# Side-chain changes in a minibinder against an Enterococcus Panacea domain-containing protein

The target is a Panacea domain-containing protein from Enterococcus.

Target sequence: MARAIDVANFIVTEGIDKGLDINNLKLQKLLYYSEVDSLLSRRRKSLFEDDIEKWKLGPVVPSVYHEFKNYGPNPITETVITIDFENLDDPWDFDFEEFNPDSLTIDEKKCINRVLDKLGNKNPFYLVDKTHAEDLWKKDKDRIKLGEKHLSYDRKEMIEFFESRAGY

Starting binder sequence: SVPEAARAFRRYLRSFRSTKKQIKGLKVTESQEREFVSLAKEFILNIYFANKDIKNPKALKKAEFYLKKLEALLEEIKKENGQ

Modelled complex:
Amino acid sequence: MARAIDVANFIVTEGIDKGLDINNLKLQKLLYYSEVDSLLSRRRKSLFEDDIEKWKLGPVVPSVYHEFKNYGPNPITETVITIDFENLDDPWDFDFEEFNPDSLTIDEKKCINRVLDKLGNKNPFYLVDKTHAEDLWKKDKDRIKLGEKHLSYDRKEMIEFFESRAGY
Amino acid sequence: SVPEAARAFRRYLRSFRSTKKQIKGLKVTESQEREFVSLAKEFILNIYFANKDIKNPKALKKAEFYLKKLEALLEEIKKENGQ
């Protein structure tokens, strides 16, 4: 089981290597479809357990969204360094975490790379429209537009929806 | 640019970790330890501000300034340890 931030950092790494422009909006859609790919190809096993929320512009993983927020609408150019600021008063205990690709298994990486091969060249708003067309998002459209917070995707509903279509 | 700022941010963190590790392995005076703590707190504070806004050139410039002072402190400590 991966952390969503490790999946995101791998998407960024692979996107840079492939010459893809990936901003935060696009990253969130690629995270969502990476989870979908895992559920379909790995016998309903999640890629990550972090919440996927229903926002006005489609699915968002808030734990990842906030880490890349400082790029605004601009393409992401580096993996995120994780810093624990709980111990700011003791410089000896201060440290940080860099992305380690070995945090992901070969099978996890395959899920992500399938998504990048299929969707990585798509415009961010193409991906937004794709998610808006799915009943998973569309059924809650009014609640989302009214600004209801913490409205999450349910993994069981995702499995049912995407298996019934034999894909994404 | 945002790419240059992101690379500098990563470089400064790596250099701080290396500098801290080297100081930790050497004999230091009480005065040198207090100086390390003071300079490191200023570095970390500016890392905090840069982390919130990677396009903040002031925070990155200040972080670099304190990092260079930490590196100079390391060189003084090395000389006093016979290196």
């Amino acid at each position: 089981m991966a952390r969503a931030i490790d999946v995101a950092n791998f998407i960024v790494t692979e996107g840079i290597d492939k010459g893809l422009d990936i901003n935060n909006l696009k990253l969130q859609k690629l995270l969502y479809y990476s989870e979908v790919d895992s559920l379909l190809s790995r016998r309903r096993k999640s890629l990550f357990e972090d919440d996927i929320e229903k926002w006005k512009l489609g699915p968002v993983v808030p734990s990842v969204y906030h880490e890349f927020k400082n790029y605004g609408p601009n393409p992401i150019t580096e993996t995120v360094i994780t810093i624990d600021f709980e111990n700011l008063d003791d410089p000896w205990d201060f440290d940080f975490e860099e992305f380690n690709p070995d945090s992901l298994t070969i099978d996890e990486k395959k899920c992500i790379n399938r998504v990048l091969d299929k969707l990585g060249n798509k415009n961010p708003f193409y991906l937004v429209d794709k998610t808006h067309a799915e009943d998973l998002w569309k059924k809650d459209k009014d609640r989302i537009k009214l600004g209801e917070k913490h409205l999450s995707y349910d993994r069981k509903e995702m499995i049912e929806f995407f298996e019934s279509r034999a894909g994404y | 640019s945002v790419p240059e700022a992101a690379r500098a941010f990563r470089r400064y963190l790596r250099s701080f970790r290396s500098t801290k590790k080297q100081i930790k392995g050497l004999k230091v005076t009480e005065s040198q330890e207090r100086e390390f703590v003071s300079l490191a707190k200023e570095f970390i504070l500016n890392i905090y501000f840069a982390n919130k806004d990677i396009k903040n050139p002031k925070a990155l410039k200040k972080a670099e300034f304190y990092l260079k002072k930490l590196e100079a402190l390391l060189e003084e400590i090395k000389k006093e340890n016979g290196q």

None of these binders has been made or assayed, so every structure and binding effect described is a prediction.

## Round 1: L13A

The change L13A, in the binder's first helix, gives a poorer predicted binder than the starting design, which remains the parent (the best design so far). Leucine lies against the target's I81, I83, F94 and F96, whereas alanine reaches only F96. New contacts from binder F9 to target I81 and binder R14 to target E98 do not compensate. This hydrophobic patch probably needs a larger nonpolar side chain to cover it.

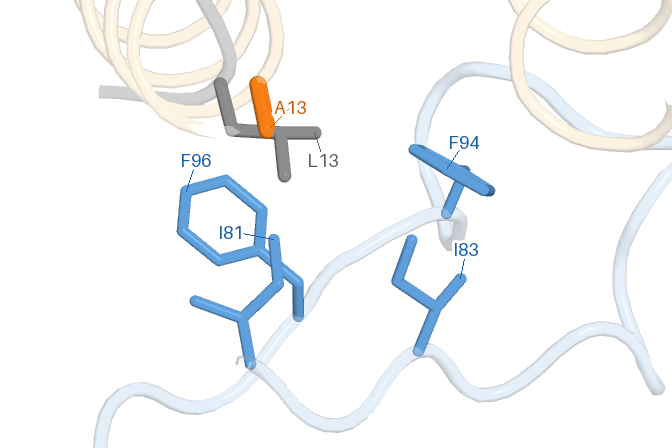
L13A is shown with the old side chain in gray, the new one in orange, and target residues I81, I83, F94 and F96 in blue. Each close-up shows one of several predicted models, with close polar atoms joined by dashes; the text follows the consensus of the predictions, so the two can differ.

## Round 2: A5D

With A5D, also in the first helix, predicted binding is about the same as the parent's. Neither alanine nor aspartate makes a lasting contact with the target, which may explain why the added negative charge matters so little. The change is not kept.

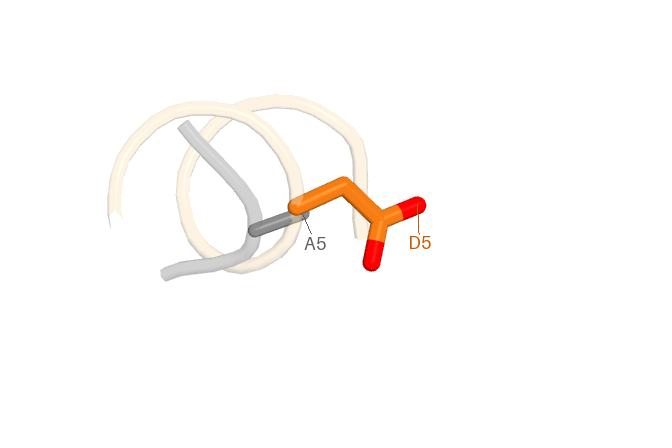
A5D is shown with no target residue near enough to draw.

## Round 3: V28I

V28I, in the loop after the first helix, leaves predicted binding essentially unchanged. Isoleucine is one carbon larger than valine, but in this setting neither engages the target consistently. The starting design is still the parent.

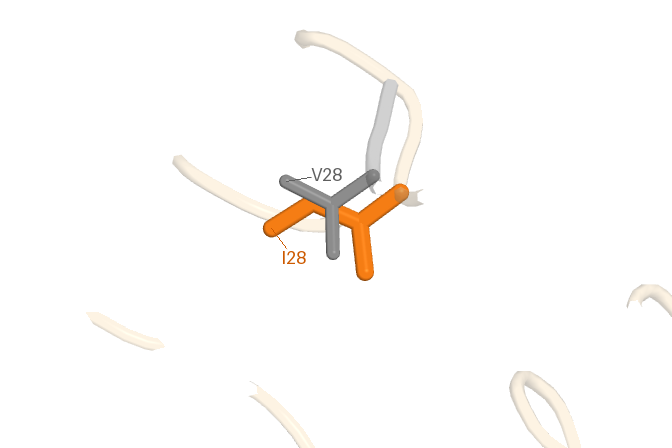
V28I is seen in close-up, with no target residue within drawing range.

## Round 4: I23M and V28I

Pairing I23M in the first helix with the loop change V28I produces a better predicted binder. Where I23 only grazes the target's W92 and V28 has no steady partner, M23 and I28 both rest against that tryptophan. Binder E33 also gains contact and a hydrogen bond with W92, and binder F36 reaches target P91.

A fuller enclosure of the large indole ring plausibly explains the gain. Since V28I alone is neutral, the flexible methionine seems to be needed, although whether it would suffice alone is unknown. Both changes enter the parent.

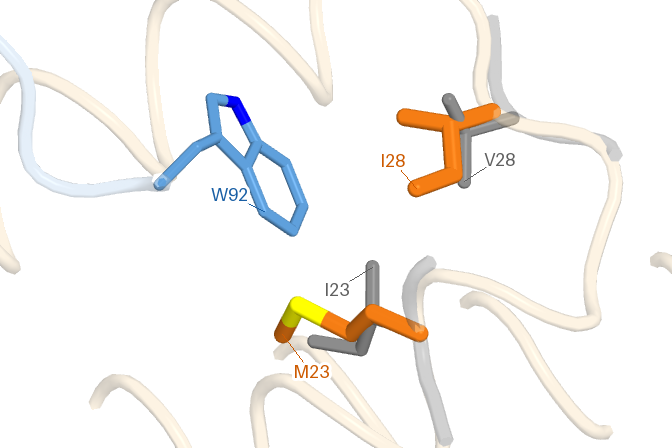
I23M and V28I are shown with target W92.

## Round 5: P3E

Predicted binding is weaker than the new parent's after P3E, near the start of the first helix. Proline and glutamate both touch the target's T77, so the contacts do not explain the loss. The parent keeps its proline.

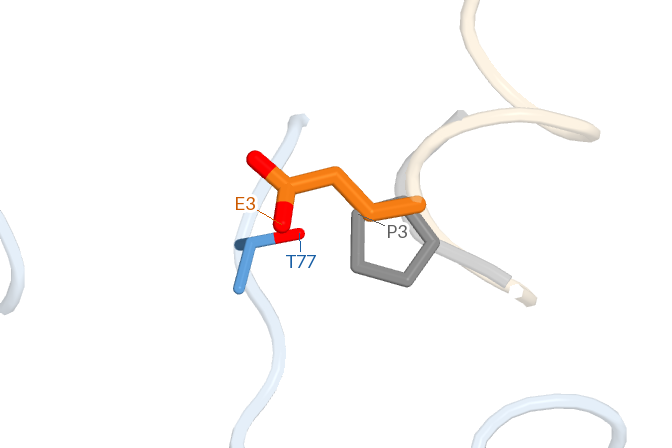
P3E appears beside target T77.

## Round 6: F9L

The first-helix variant F9L is a poorer predicted binder and is set aside. Phenylalanine leans on the target's I83, while the smaller leucine finds no stable contact. Nearby, binder P3 loses target T77, and binder A6 and R10 lose their respective contact and salt bridge with target E78. In exchange, binder R7 pairs with E78 and binder V2 meets target N70. The aromatic ring may therefore help to seat this whole end of the helix.

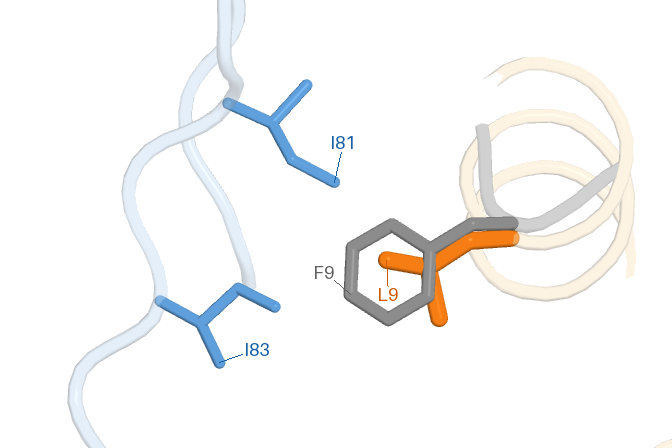
F9L is shown with target I81 and I83.

## Round 7: K20R and E33D

Together, K20R in the first helix and E33D in the second make predicted binding much weaker. Arginine preserves lysine's hydrogen bonds to the target backbone at P91, W92 and F94, and still lies against W92. The shorter aspartate keeps glutamate's hydrogen bond to W92 but loses its close packing there. Binder K24 gains a bond to the W92 backbone, and binder P3 leaves target T77.

These modest differences hardly account for so large a loss, and neither change can be singled out. Both are discarded.

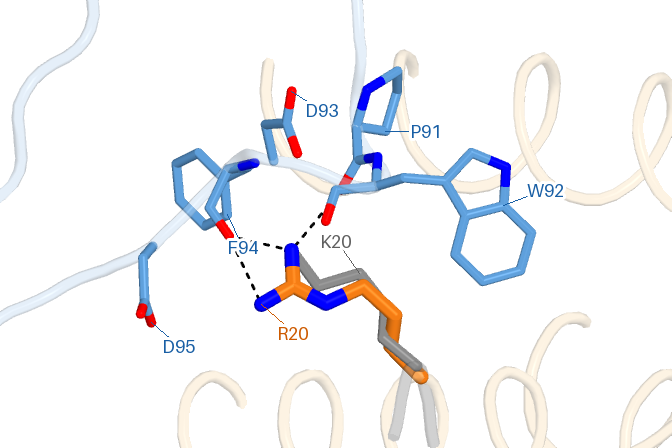
K20R is shown with target P91, W92, D93, F94 and D95.

## Round 8: N51K

N51K, in the second helix, makes predicted binding stronger. Asparagine contacts only the target's F85. Lysine retains that contact, extends to I83, forms a salt bridge with E67 and donates a hydrogen bond to the backbone of I81, while its own backbone bonds to target N70.

Lysine appears to suit this site because its hydrocarbon stem can lie along nonpolar residues while its charged tip reaches polar partners beyond them. N51K joins I23M and V28I in the parent.

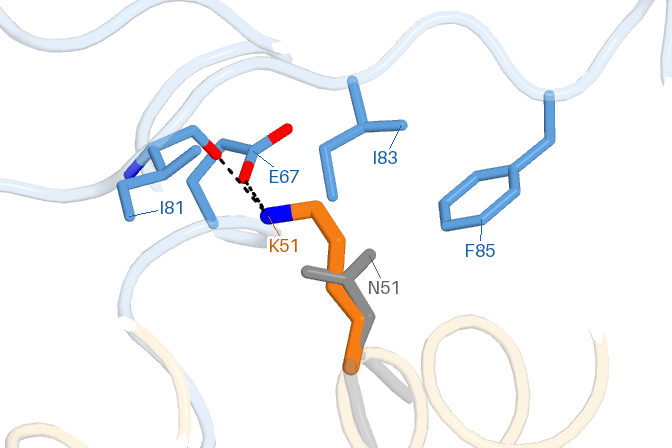
N51K appears with target E67, I81, I83 and F85.

## Round 9: E33N

The second-helix change E33N yields neither a better nor a poorer predicted binder. Asparagine still hydrogen-bonds to the target's W92 but no longer lies against it, and the backbone of binder I54 gains a bond to target N70. Neither glutamate's charge nor its length seems essential here, although the parent retains E33.

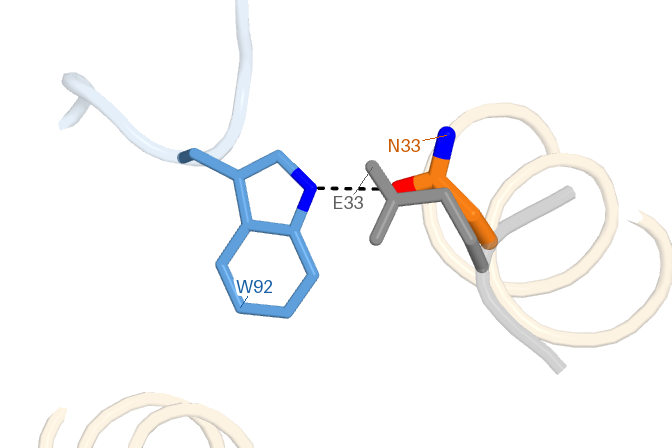
E33N is shown beside target W92.

## Round 10: R14S

With R14S in the first helix, the design is a much poorer predicted binder. Arginine forms a salt bridge with the target's E98, whereas serine only brushes E98 and F96. The contact between binder P3 and target T77 also disappears. A short, neutral side chain cannot replace the charge pair, which is the likely cause of the loss, and R14 stays.

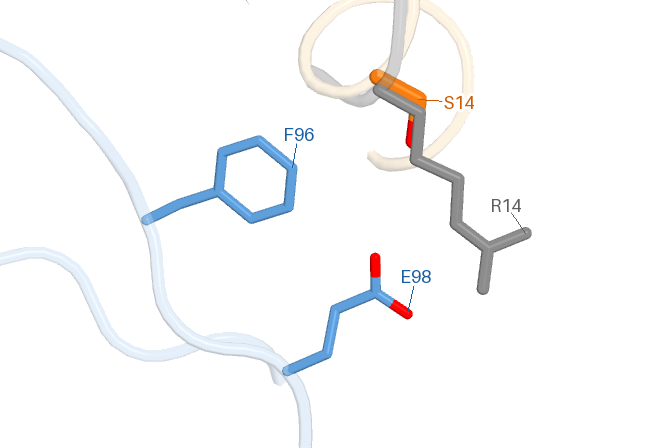
R14S is shown with target F96 and E98.

## Round 11: A6R and E33K

Predicted binding is far weaker when A6R in the first helix accompanies E33K in the second. In the parent, A6 sits against target E78, and E33 touches and hydrogen-bonds to target W92. The variant cannot be placed reliably on the target, so its contacts are unknown. Arginine may be too bulky for alanine's space despite the nearby acid, but the charge reversal at position 33 could also contribute. Neither change is kept.

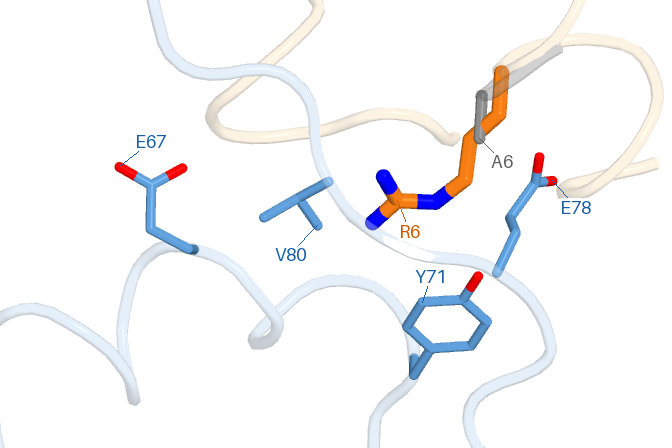
A6R is shown with target E67, Y71, E78 and V80.

## Round 12: E33S and K51D

The second-helix pair E33S and K51D gives a far poorer predicted binder, and the parent stands. Serine loses the hydrogen bond to target W92 and scarcely reaches it. Aspartate gives up lysine's links to target E67, N70 and I81, and only skims I83 and F85. Binder P3 and F9 also lose target T77 and I81, respectively.

Placing a short acid near E67 is a plausible cause, especially as position 33 tolerates asparagine, but the two changes are not tried separately.

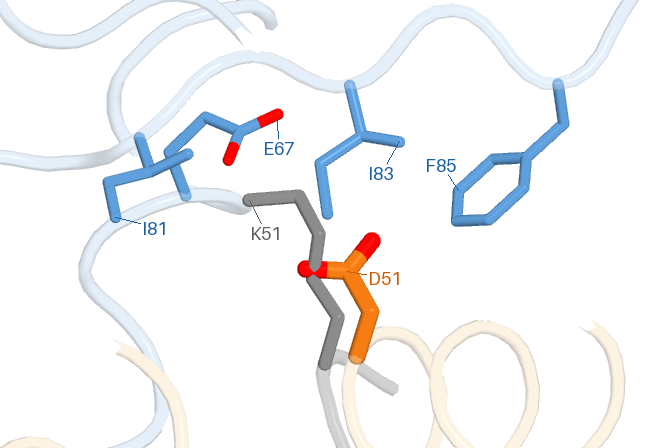
K51D appears with target E67, I81, I83 and F85.

## Round 13: R10M

R10M, in the first helix, greatly weakens predicted binding. Arginine forms salt bridges with the target's E78 and E98 and hydrogen-bonds to the side chain and backbone of T79. Methionine preserves the contact with I81 and touches F96 and E98, but supplies none of those polar bonds. Binder F9 and L13 also lose target I83, and binder K51 loses its bond to the I81 backbone. The charged guanidinium group probably anchors its neighbors as well as itself, and R10 is retained.

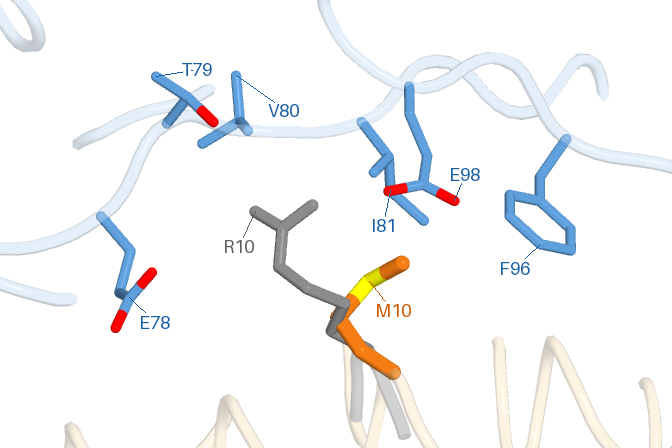
R10M is shown with target E78, T79, V80, I81, F96 and E98.

## Round 14: D53N

Predicted binding holds roughly level with D53N, in the loop after the second helix. Aspartate and asparagine each make only glancing contact with the target's N70, suggesting that charge matters little at this edge of the interface. The parent is unchanged.

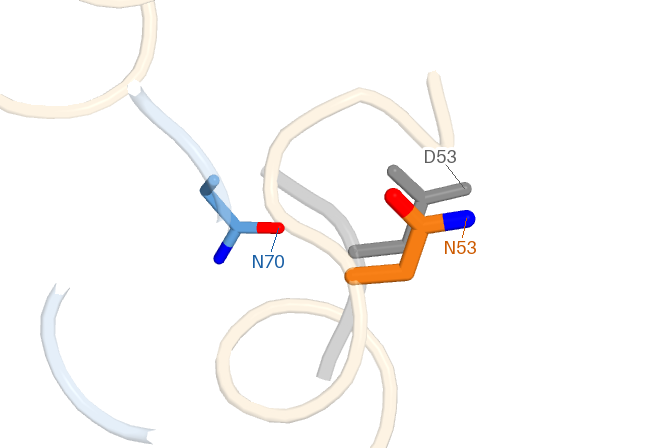
D53N appears beside target N70.

## Round 15: R7H

The first-helix variant R7H is about as good a predicted binder as the parent. Arginine has only marginal contact with target E78. With histidine, the binder backbone here hydrogen-bonds to E78, while binder F9 loses target I81. Unlike R10 and R14, this arginine has no salt bridge in the parent, which probably makes it replaceable. The change is not adopted.

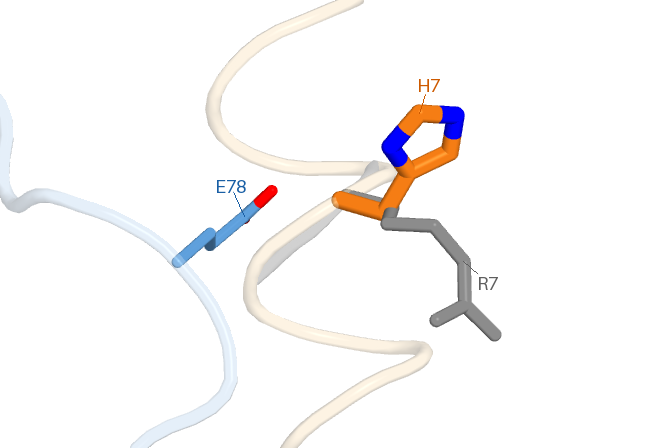
R7H is shown with target E78.

## Round 16: L13N and F16H

Combining L13N and F16H in the first helix leaves predicted binding much weaker. The parent's L13 covers target I81, I83, F94 and F96, and its F16 adjoins F94. No dependable bound arrangement emerges for the variant. More polar side chains would presumably be costly to bury on this hydrophobic surface, in keeping with the need for nonpolar cover suggested by L13A. Each change's share is unknown, and both are dropped.

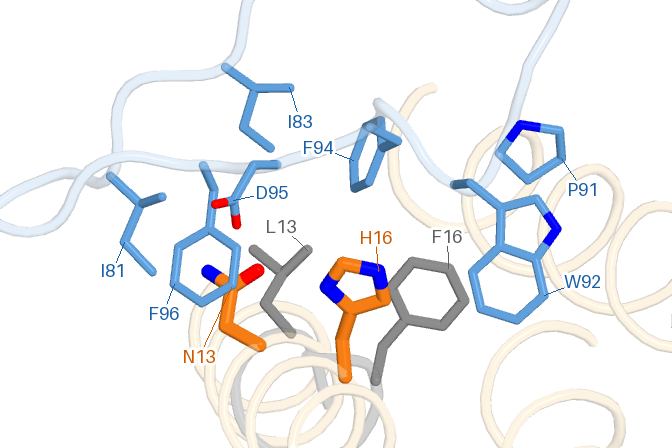
The L13N and F16H variant is laid onto the parent's pose, with target I81, I83, P91, W92, F94, D95 and F96 drawn.

## Round 17: F36H and I44K

A much poorer predicted binder results from F36H and I44K, both in the second helix. Histidine keeps phenylalanine's contact with target W92 but not with P91. Lysine likewise loses isoleucine's contact with P91, while retaining L88 and F94 and adding hydrogen bonds to the target backbone at N87 and D90. Binder K20 loses its bond to P91, and binder M23 and K24 part from W92.

The pair seems to loosen the nonpolar fit around P91 and W92 by more than the new bonds repay. Neither change is carried forward.

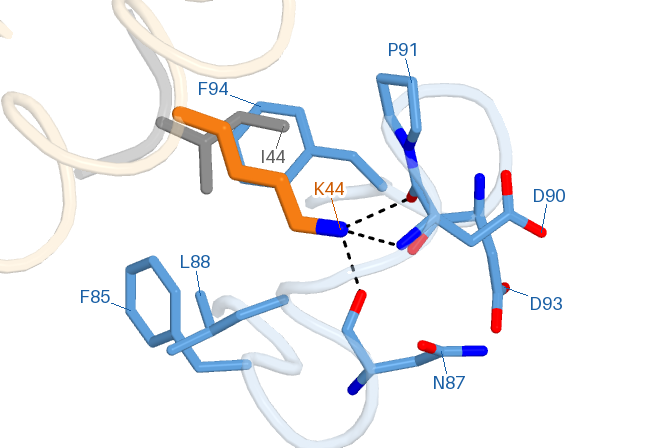
I44K is shown with target F85, N87, L88, D90, P91, D93 and F94.

## Round 18: K20Q and E33G

K20Q in the first helix and E33G in the second together leave predicted binding about where it is in the parent. Glutamine reproduces lysine's hydrogen bonds to the target backbone at P91, W92 and F94 and its packing against W92, while glycine hardly meets that tryptophan. Binder R17 gains a salt bridge with target E98, and binder K24 a bond to the W92 backbone. Binder F9 and K51 lose target I83 and F85, respectively.

Hydrogen-bond donation may matter more than charge at position 20, although the two changes could be offsetting each other. The parent is retained.

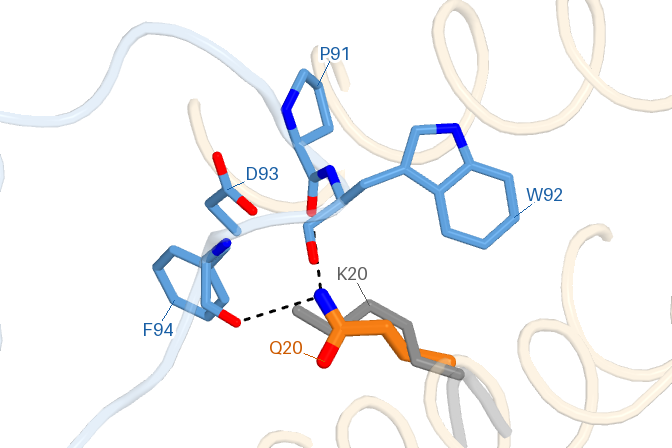
K20Q is shown with target P91, W92, D93 and F94.

## The resulting design and what the target favors

The best design overall carries I23M, V28I and N51K, and is a far better predicted binder than the starting design, with a confidently modelled interface.

Final binder sequence: SVPEAARAFRRYLRSFRSTKKQMKGLKITESQEREFVSLAKEFILNIYFAKKDIKNPKALKKAEFYLKKLEALLEEIKKENGQ

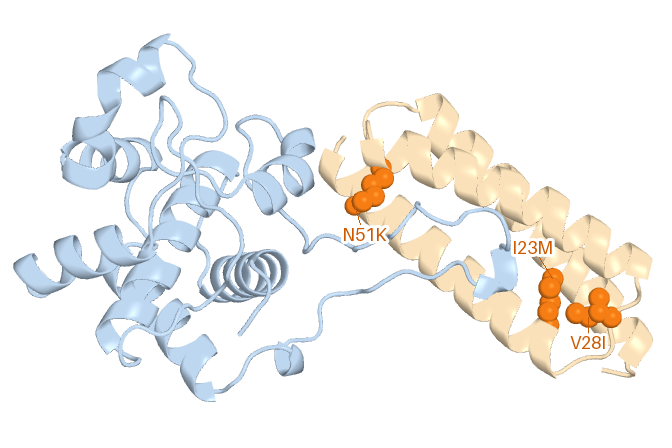
The whole final complex is shown with the target in pale blue, the binder in pale orange, and the side chains that differ from the start as orange spheres.

Along the binder's first helix, the predictions favor large nonpolar side chains beside well-placed positive charges. F9, L13 and F16 cover the target's I81, I83, F94 and F96, while R10 pairs with target E78 and E98, and R14 with E98. Binder R17 also pairs with target D95, although that position is never varied. On the second helix, position 51 favors lysine, which can cross target F85 and I83 to reach E67.

Around the target's P91 and W92, the predictions favor a nonpolar enclosure built from binder M23, I28, F36 and I44, though this evidence rests on paired changes. Binder position 20 bonds to the target backbone as lysine or glutamine. Arginine makes the same bonds yet fares far worse alongside E33D, so preserved contacts are no guarantee. The binder tolerates A5D, R7H, E33N and D53N without predicted gain.

The predictions argue against shrinking binder F9 or L13, replacing R10 or R14 with neutral residues, and exchanging P3 for glutamate. With less certainty about the individual changes, they also disfavor a bulky residue at position 6, an acid at 51, and polar side chains at 13, 16, 36 and 44.